# Side-chain swaps in a minibinder against a tick lipocalin

A tyrosine on a β-strand, amid leucines and charged side chains, marked the site on a Rhipicephalinae lipocalin where an 88-residue helical minibinder was modelled. All structures and binding outcomes described here came from computation, not experiment.

Target sequence: MGELGPPGGPMKLDRKVYDAAGVIKMISTFNYLVFISDSENNTVFECTSAKRLYVDPEALSATYLWMFPITGREVLLRIHDGGPPGIVQFEMYKDDLPREAIVYYTNYENCAIIQADIHGEQCILWTNDKVEKAVPRDCVDYFVDSCGVIAPAHSRDLCPDY

Starting binder: MSRLDRILEKLRERIRRNPSDDPAMRLLRRIVDNRKLMPFDEAQEIAQAYKKNPELVDLVLELVMYQRENYPGVDFDSPDASKYRASR

The two are predicted to dock like this:
């Protein structure tokens, strides 16, 4: 099954704004993130995951190793609070070009929904490894609502099992 | 002089400037002195302990990326990666 289930019935979704404290809580919560789905249902980030090397709450920053197992590539991803609510700045090692992402949702437990401009605007559902095969309803509902997705796909179902 | 040798030499210089004997520094010294491949958990421990020293952490991360690029057959998620030594 390559798709997430539809959102569960009528639900009133509160839109939240994530200030610096929320961003710190998010990066402090997620030591491992798995790419689940994106708004374009393409293969750009298929099967990828990110592991946190360190977090510095006082500097409002973290560094992740982003792993692309299909290609064998890995990238260091440096993340900082972006200043404005809901904005995260990030840089990829070597080019160090500052980029911005928008945090649409996190439950501070097992998922985050983030829009970033990496190969065009990508609106991405991330989870921890504990729920990657059974994504919670709030995560799916907020992904559909925030990213405007009609039939979300589950990228891990499409990953080679080698 | 290889790129690995240049990274290790820069690391030795930063280590000499830091007289600390905490567990993360001991770990880093063993890696550098013995040219050991660095499991992810060891890189994480060192980077977290020394996050306020960006010059040192940047060199540690440079070593991490060098090793993962040049030893792609090694499982860096396993602590057993540390039993291997870099030859180049």
């Amino acid at each position: 099954m390559g798709e997430l289930g539809p959102p569960g019935g009528p639900m009133k979704l509160d839109r939240k704004v994530y200030d610096a404290a929320g961003v710190i809580k998010m990066i402090s919560t997620f030591n491992y993130l798995v790419f689940i789905s994106d708004s374009e249902n393409n293969t750009v980030f298929e099967c990828t995951s990110a592991k946190r090397l360190y977090v510095d709450p006082e500097a409002l920053s973290a560094t992740y190793l982003w792993m692309f197992p299909i290609t064998g590539r890995e990238v260091l991803l440096r993340i900082h609070d972006g200043g404005p609510p809901g904005i995260v700045q990030f840089e990829m090692y070597k080019d160090d070009l500052p980029r911005e992402a928008i945090v649409y949702y996190t439950n501070y437990e097992n998922c985050a929904i983030i829009q970033a401009d990496i190969h065009g605007e990508q609106c991405i559902l991330w989870t921890n490894d504990k729920v990657e095969k059974a994504v919670p309803r709030d995560c799916v509902d907020y992904f559909v609502d925030s990213c405007g997705v009609i039939a979300p796909a589950h990228s891990r179902d499409l990953c080679p099992d080698y | 002089m290889s790129r690995l040798d240049r990274i290790l030499e820069k690391l030795r210089e930063r280590i000499r400037r830091n007289p600390s004997d905490d567990p993360a520094m001991r770990l880093l010294r063993r890696i550098v002195d013995n040219r050991k491949l660095m499991p992810f958990d060891e890189a994480q421990e060192i980077a977290q302990a020394y996050k306020k020293n960006p010059e040192l952490v940047d060199l540690v991360l440079e070593l991490v990326m060098y090793q993962r690029e040049n030893y792609p057959g090694v499982d860096f998620d396993s602590p057993d990666a540390s039993k291997y030594r870099a030859s180049r």

Binder helices 3 and 4 lay across target Y54 and the nearby L53, L65 and L76. Each mutant was compared with the parent sequence, meaning the best design up to that point. All swaps were in the binder.

## F40V+K52Q

The F40V+K52Q mutant ranked far worse than the starting binder. F40, in helix 3, had rested against target K51, L53 and L65, while loop residue K52 had formed salt bridges with target D56 and E58. The mutant could not be placed reliably, perhaps because valine lacked the ring's reach and glutamine the lysine's charge.

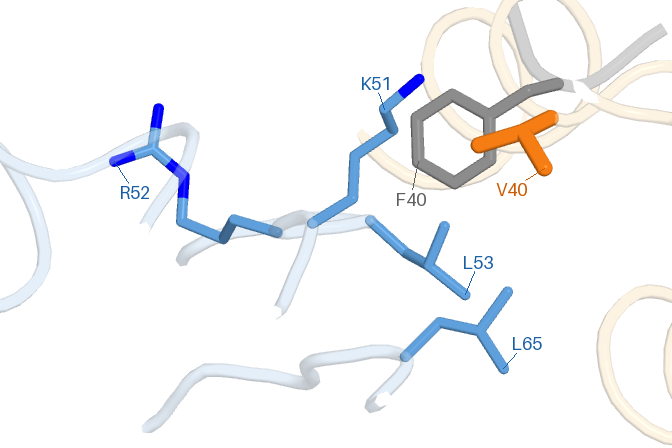
F40V beside target K51, R52, L53 and L65, with the old side chain gray, the new one orange and target residues blue. Throughout, dashed lines are the polar contacts of just the one model drawn; the discussion ignores those that don't recur across predictions.

## F40Y+E62Y

F40Y+E62Y also ranked far worse, and its position on the target was uncertain. Tyrosine kept the ring at position 40 but added a hydroxyl, which may have been hard to bury beside target L53 and L65. Binder E62, in helix 4, had only grazed target Y93, though a bulky replacement there could also have contributed.

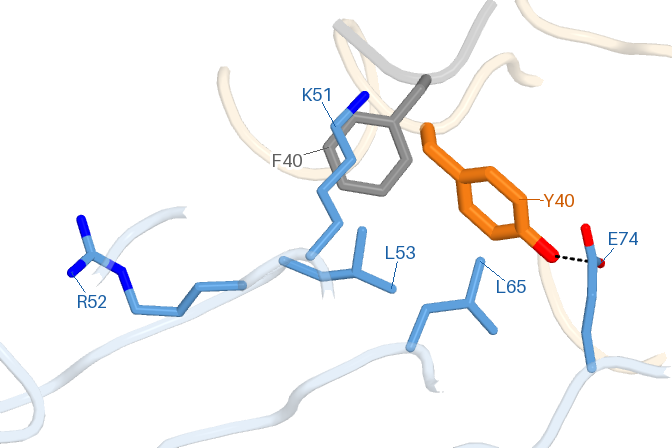
F40Y with target K51, R52, L53, L65 and E74.

## F40T+Q44N

Combining F40T with Q44N gave a mutant that ranked far worse. Q44, one turn along helix 3 from F40, had touched target L53 and hydrogen-bonded to the backbone of target R52. No dependable complex emerged. Asparagine may have been too short for that bond, and threonine too small and polar to cover the leucines.

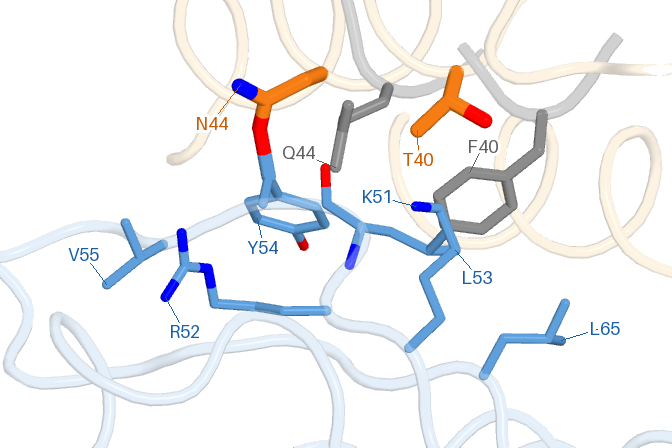
F40T+Q44N against target residues K51 to V55 and L65.

## A43L+R68K

With A43L+R68K, the design ranked far worse. A43, in helix 3, had made marginal contact with target L53, and R68, in helix 4, had lain against target L65 and paired with E74. The new contacts were unresolved. Leucine may have crowded the interface, while lysine kept the charge but lacked arginine's broad, hydrogen-bonding tip.

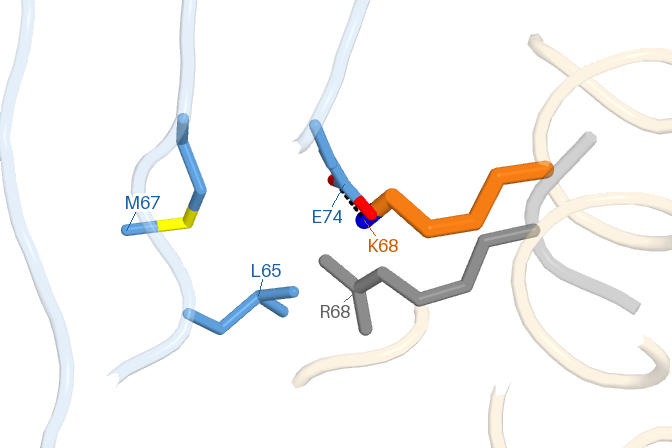
R68K near target L65, M67 and E74.

## Q48A+R68M

Q48A+R68M ranked far worse than the parent sequence and had no well-defined binding mode. In helix 3, Q48 had leaned on target Y54 and hydrogen-bonded to the backbone of V55. An alanine side chain could not make that bond, nor methionine the salt bridge to target E74, so either loss might have mattered.

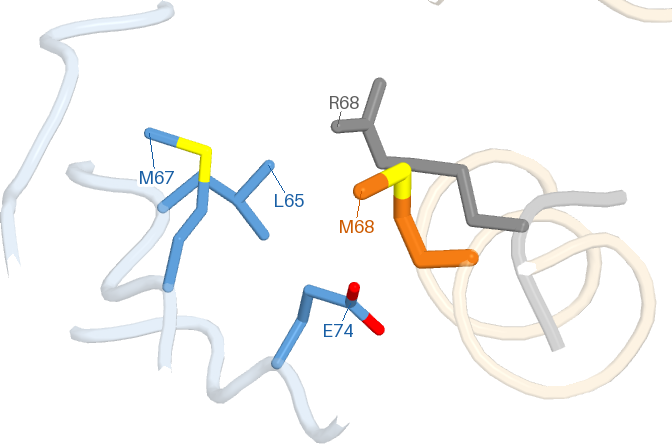
R68M alongside target L65, M67 and E74.

## F40R+D58E

The mutant carrying F40R+D58E ranked far worse, and the binder sat differently on the target. R40 met target L158 instead of the patch around L53. Position 58, in helix 4, exchanged a salt bridge with target R78 for contact with I70. A charge probably suited the leucine patch poorly, although the two swaps were not separated.

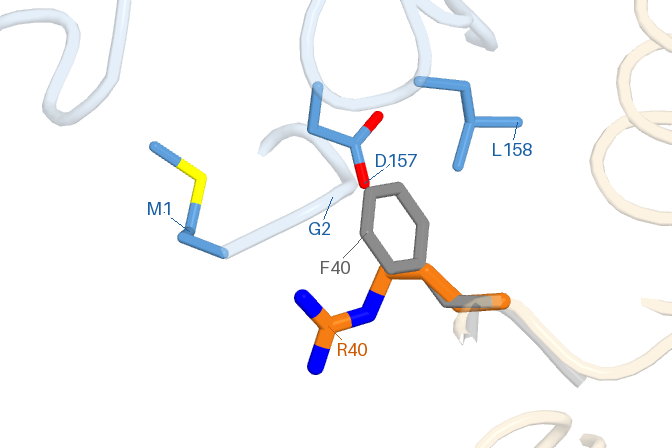
F40R with target M1, G2, D157 and L158, the old binder superimposed on the new placement.

## Q44F+R68H

Swapping in Q44F+R68H left the design ranked far worse, without a trustworthy model of the complex. Phenylalanine had no side-chain group to bond with the backbone of target R52. Histidine, shorter than arginine and mostly neutral, was unlikely to preserve the pairing with target E74.

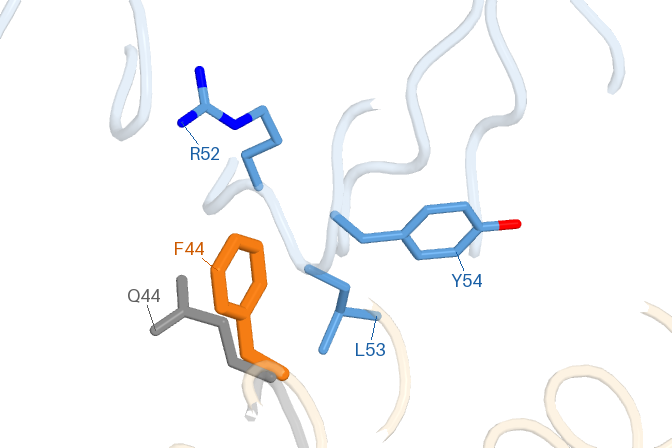
Q44F by target R52, L53 and Y54, with the mutant overlaid on the parent's placement.

## F40N+A47S

F40N+A47S likewise ranked far worse. Both swaps put polar groups on helix 3 where nonpolar ones had met the target, F40 at the leucines and A47 at Y54. The mutant's placement was unreliable, but a loss of hydrophobic contact was a plausible cause.

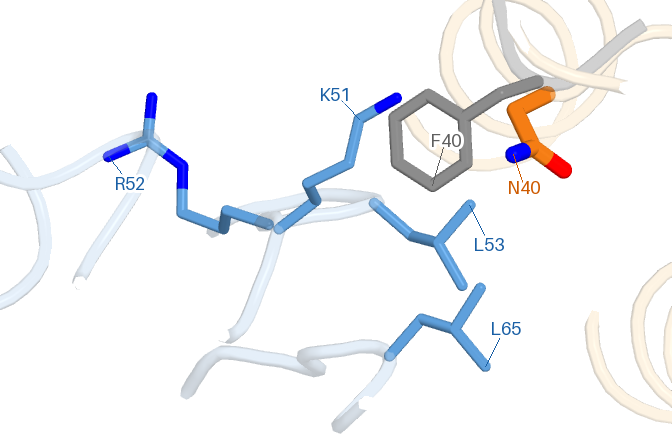
F40N among target K51, R52, L53 and L65, with the mutant aligned to the parent's placement.

## Q48K+V57Q

Relative to the parent sequence, Q48K+V57Q ranked far worse. Q48 and the helix 4 residue V57 had both touched target Y54, and no clear arrangement replaced theirs. Lysine may have disturbed the bond to the target V55 backbone, and glutamine may have been too polar a neighbour for the ring.

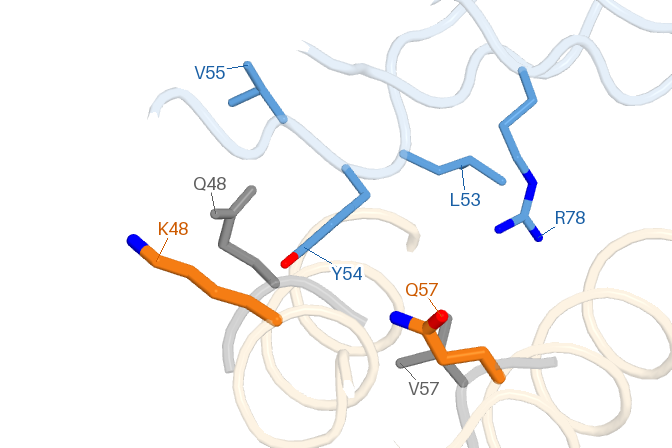
Q48K+V57Q with target L53, Y54, V55 and R78.

## Q44S+L61H

The Q44S+L61H mutant ranked far worse and found no convincing fit. L61, in helix 4, had made a leucine-to-leucine contact with target L76, which a polar imidazole would probably reproduce poorly. Serine, like asparagine earlier, may have fallen short of the target R52 backbone.

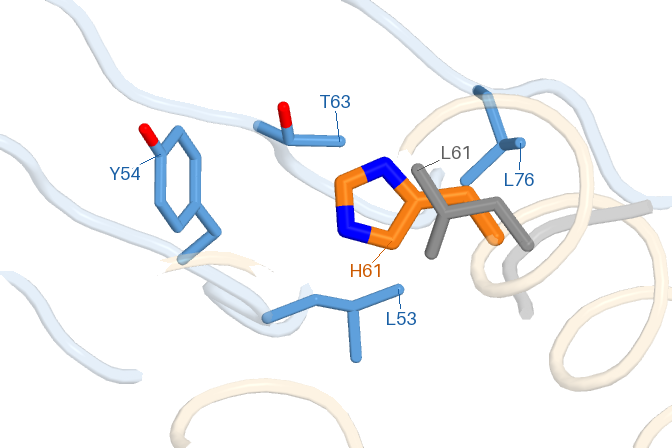
L61H amid target L53, Y54, T63 and L76.

## V57L+F76Y

The V57L+F76Y mutant ranked better and replaced the starting binder as the parent sequence. L57 touched target Y54, as valine had, and its longer nonpolar side chain may have fitted the ring more closely. Binder position 76, in a loop, had no consistent target contact before or after. The unchanged partners did not explain the gain, and neither swap was tested alone.

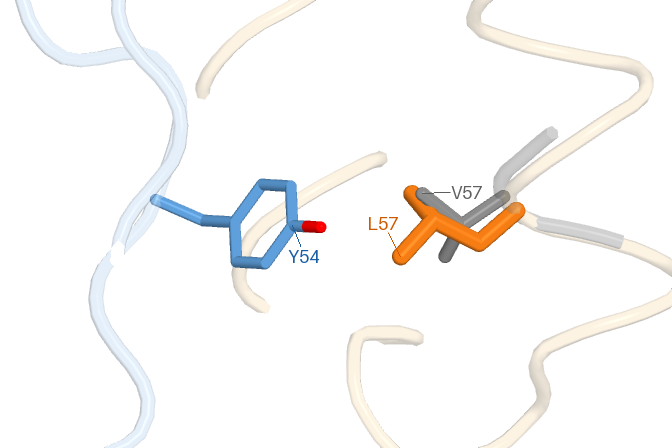
V57L next to target Y54.

## L57K+E62Q

Against the new parent sequence, L57K+E62Q ranked far worse, with an uncertain binding geometry. Lysine put a charge where leucine had met target Y54, echoing the earlier glutamine and suggesting a preference for nonpolar residues there. E62Q neutralized a side chain that had merely brushed target Y93, and its share was unknown.

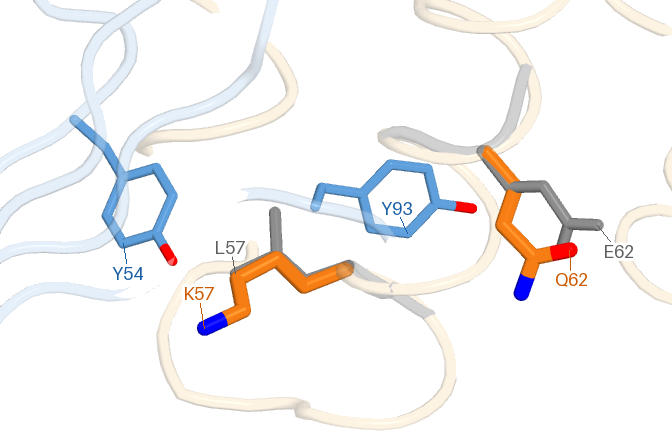
L57K+E62Q with target Y54 and Y93, the mutant superimposed on the parent's placement.

## Q48T+K51E

Q48T+K51E produced a design that ranked far worse. Binder K51, in the loop after helix 3, had lain against target Y54 and D56 and, like Q48, had bonded to the V55 backbone. The mutant's contacts could not be established. Both bonds were at risk, and glutamate may have been repelled by target D56.

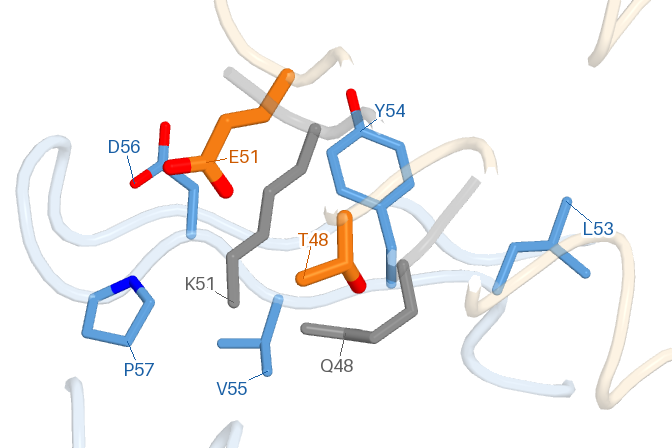
Q48T+K51E along target L53, Y54, V55, D56 and P57.

## A47L+K51H

With A47L+K51H, the design ranked better, and both swaps joined the parent sequence. L47 reached target L53 as well as Y54, whereas alanine had met only Y54. H51 stayed against target Y54 and D56 but gave up the bond to the V55 backbone. Binder K52 also lost its close packing with target D56, though not the salt bridge, and binder M65 lost contact with target Y93. Wider hydrophobic coverage may have outweighed these losses, but neither swap could be credited alone.

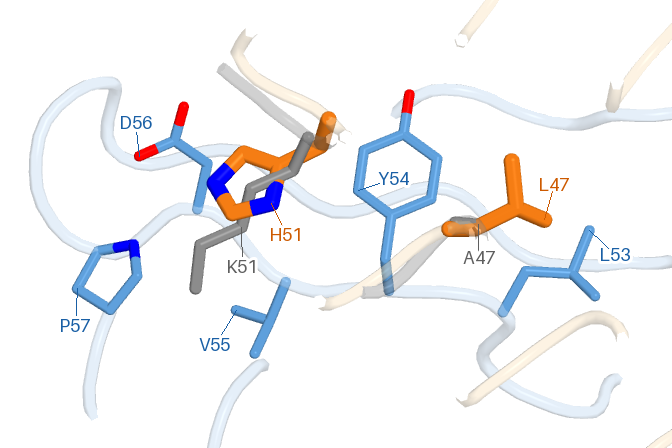
A47L+K51H beside target L53, Y54, V55, D56 and P57.

## F40N+H51E

F40N+H51E ranked far worse than the updated parent sequence and yielded no reliable complex. It removed the ring that had covered target K51, L53 and L65, and it introduced an acid where histidine had touched target D56. Both substituted residues had appeared in earlier unfavorable mutants, consistent with lost packing and charge repulsion.

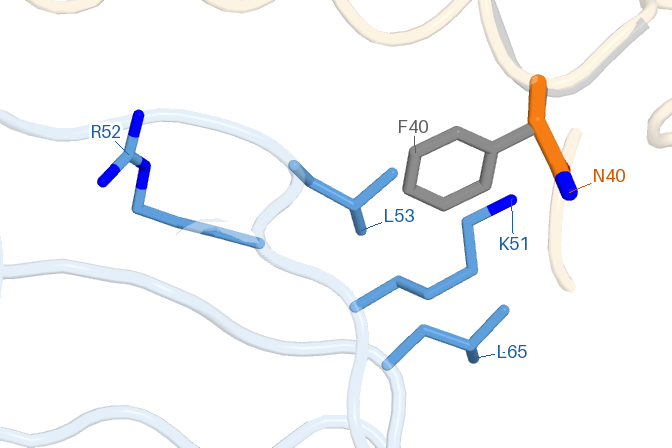
F40N near target K51, R52, L53 and L65, with the mutant overlaid on the parent's placement.

## A47L+K51H+V57L+F76Y

The best design overall carried A47L+K51H+V57L+F76Y. It ranked far better than the starting binder, and its interface was predicted with confidence.

Final binder: MSRLDRILEKLRERIRRNPSDDPAMRLLRRIVDNRKLMPFDEAQEILQAYHKNPELLDLVLELVMYQRENYPGVDYDSPDASKYRASR

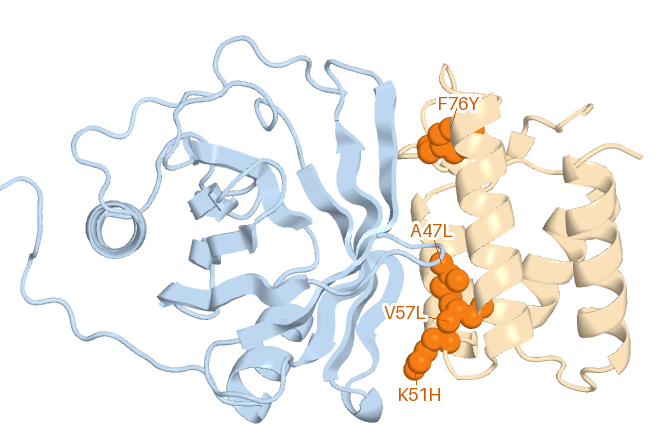
The whole final complex, with the target pale blue, the binder pale orange and side chains that differ from the start as orange spheres.

The predictions favored a nonpolar binder face over the target's tyrosine and leucines. Binder L47, L57 and L61 gathered around target Y54, with L47 extending to L53 and L61 to L76. Binder F40 covered target K51, L53 and L65, and binder M65 spanned target L65 and E74 to L76. Both improved mutants enlarged a small nonpolar residue beside Y54 to leucine, each alongside a second swap.

Around this core, the favored design kept glutamines at 44 and 48, long enough to hydrogen-bond to the target backbone. It also matched charges, pairing binder K52 with target D56 and E58, binder R68 with target E74, and binder D77 with target K51. Binder position 51 accommodated lysine or histidine.

The predictions disfavored every mutant that replaced F40, even with tyrosine, or that altered Q44, Q48, K52 or R68. They also disfavored those with polar residues at 57 or 61, or glutamate at 51. Because all swaps came in pairs, these preferences remained inferences, best supported where several mutants agreed.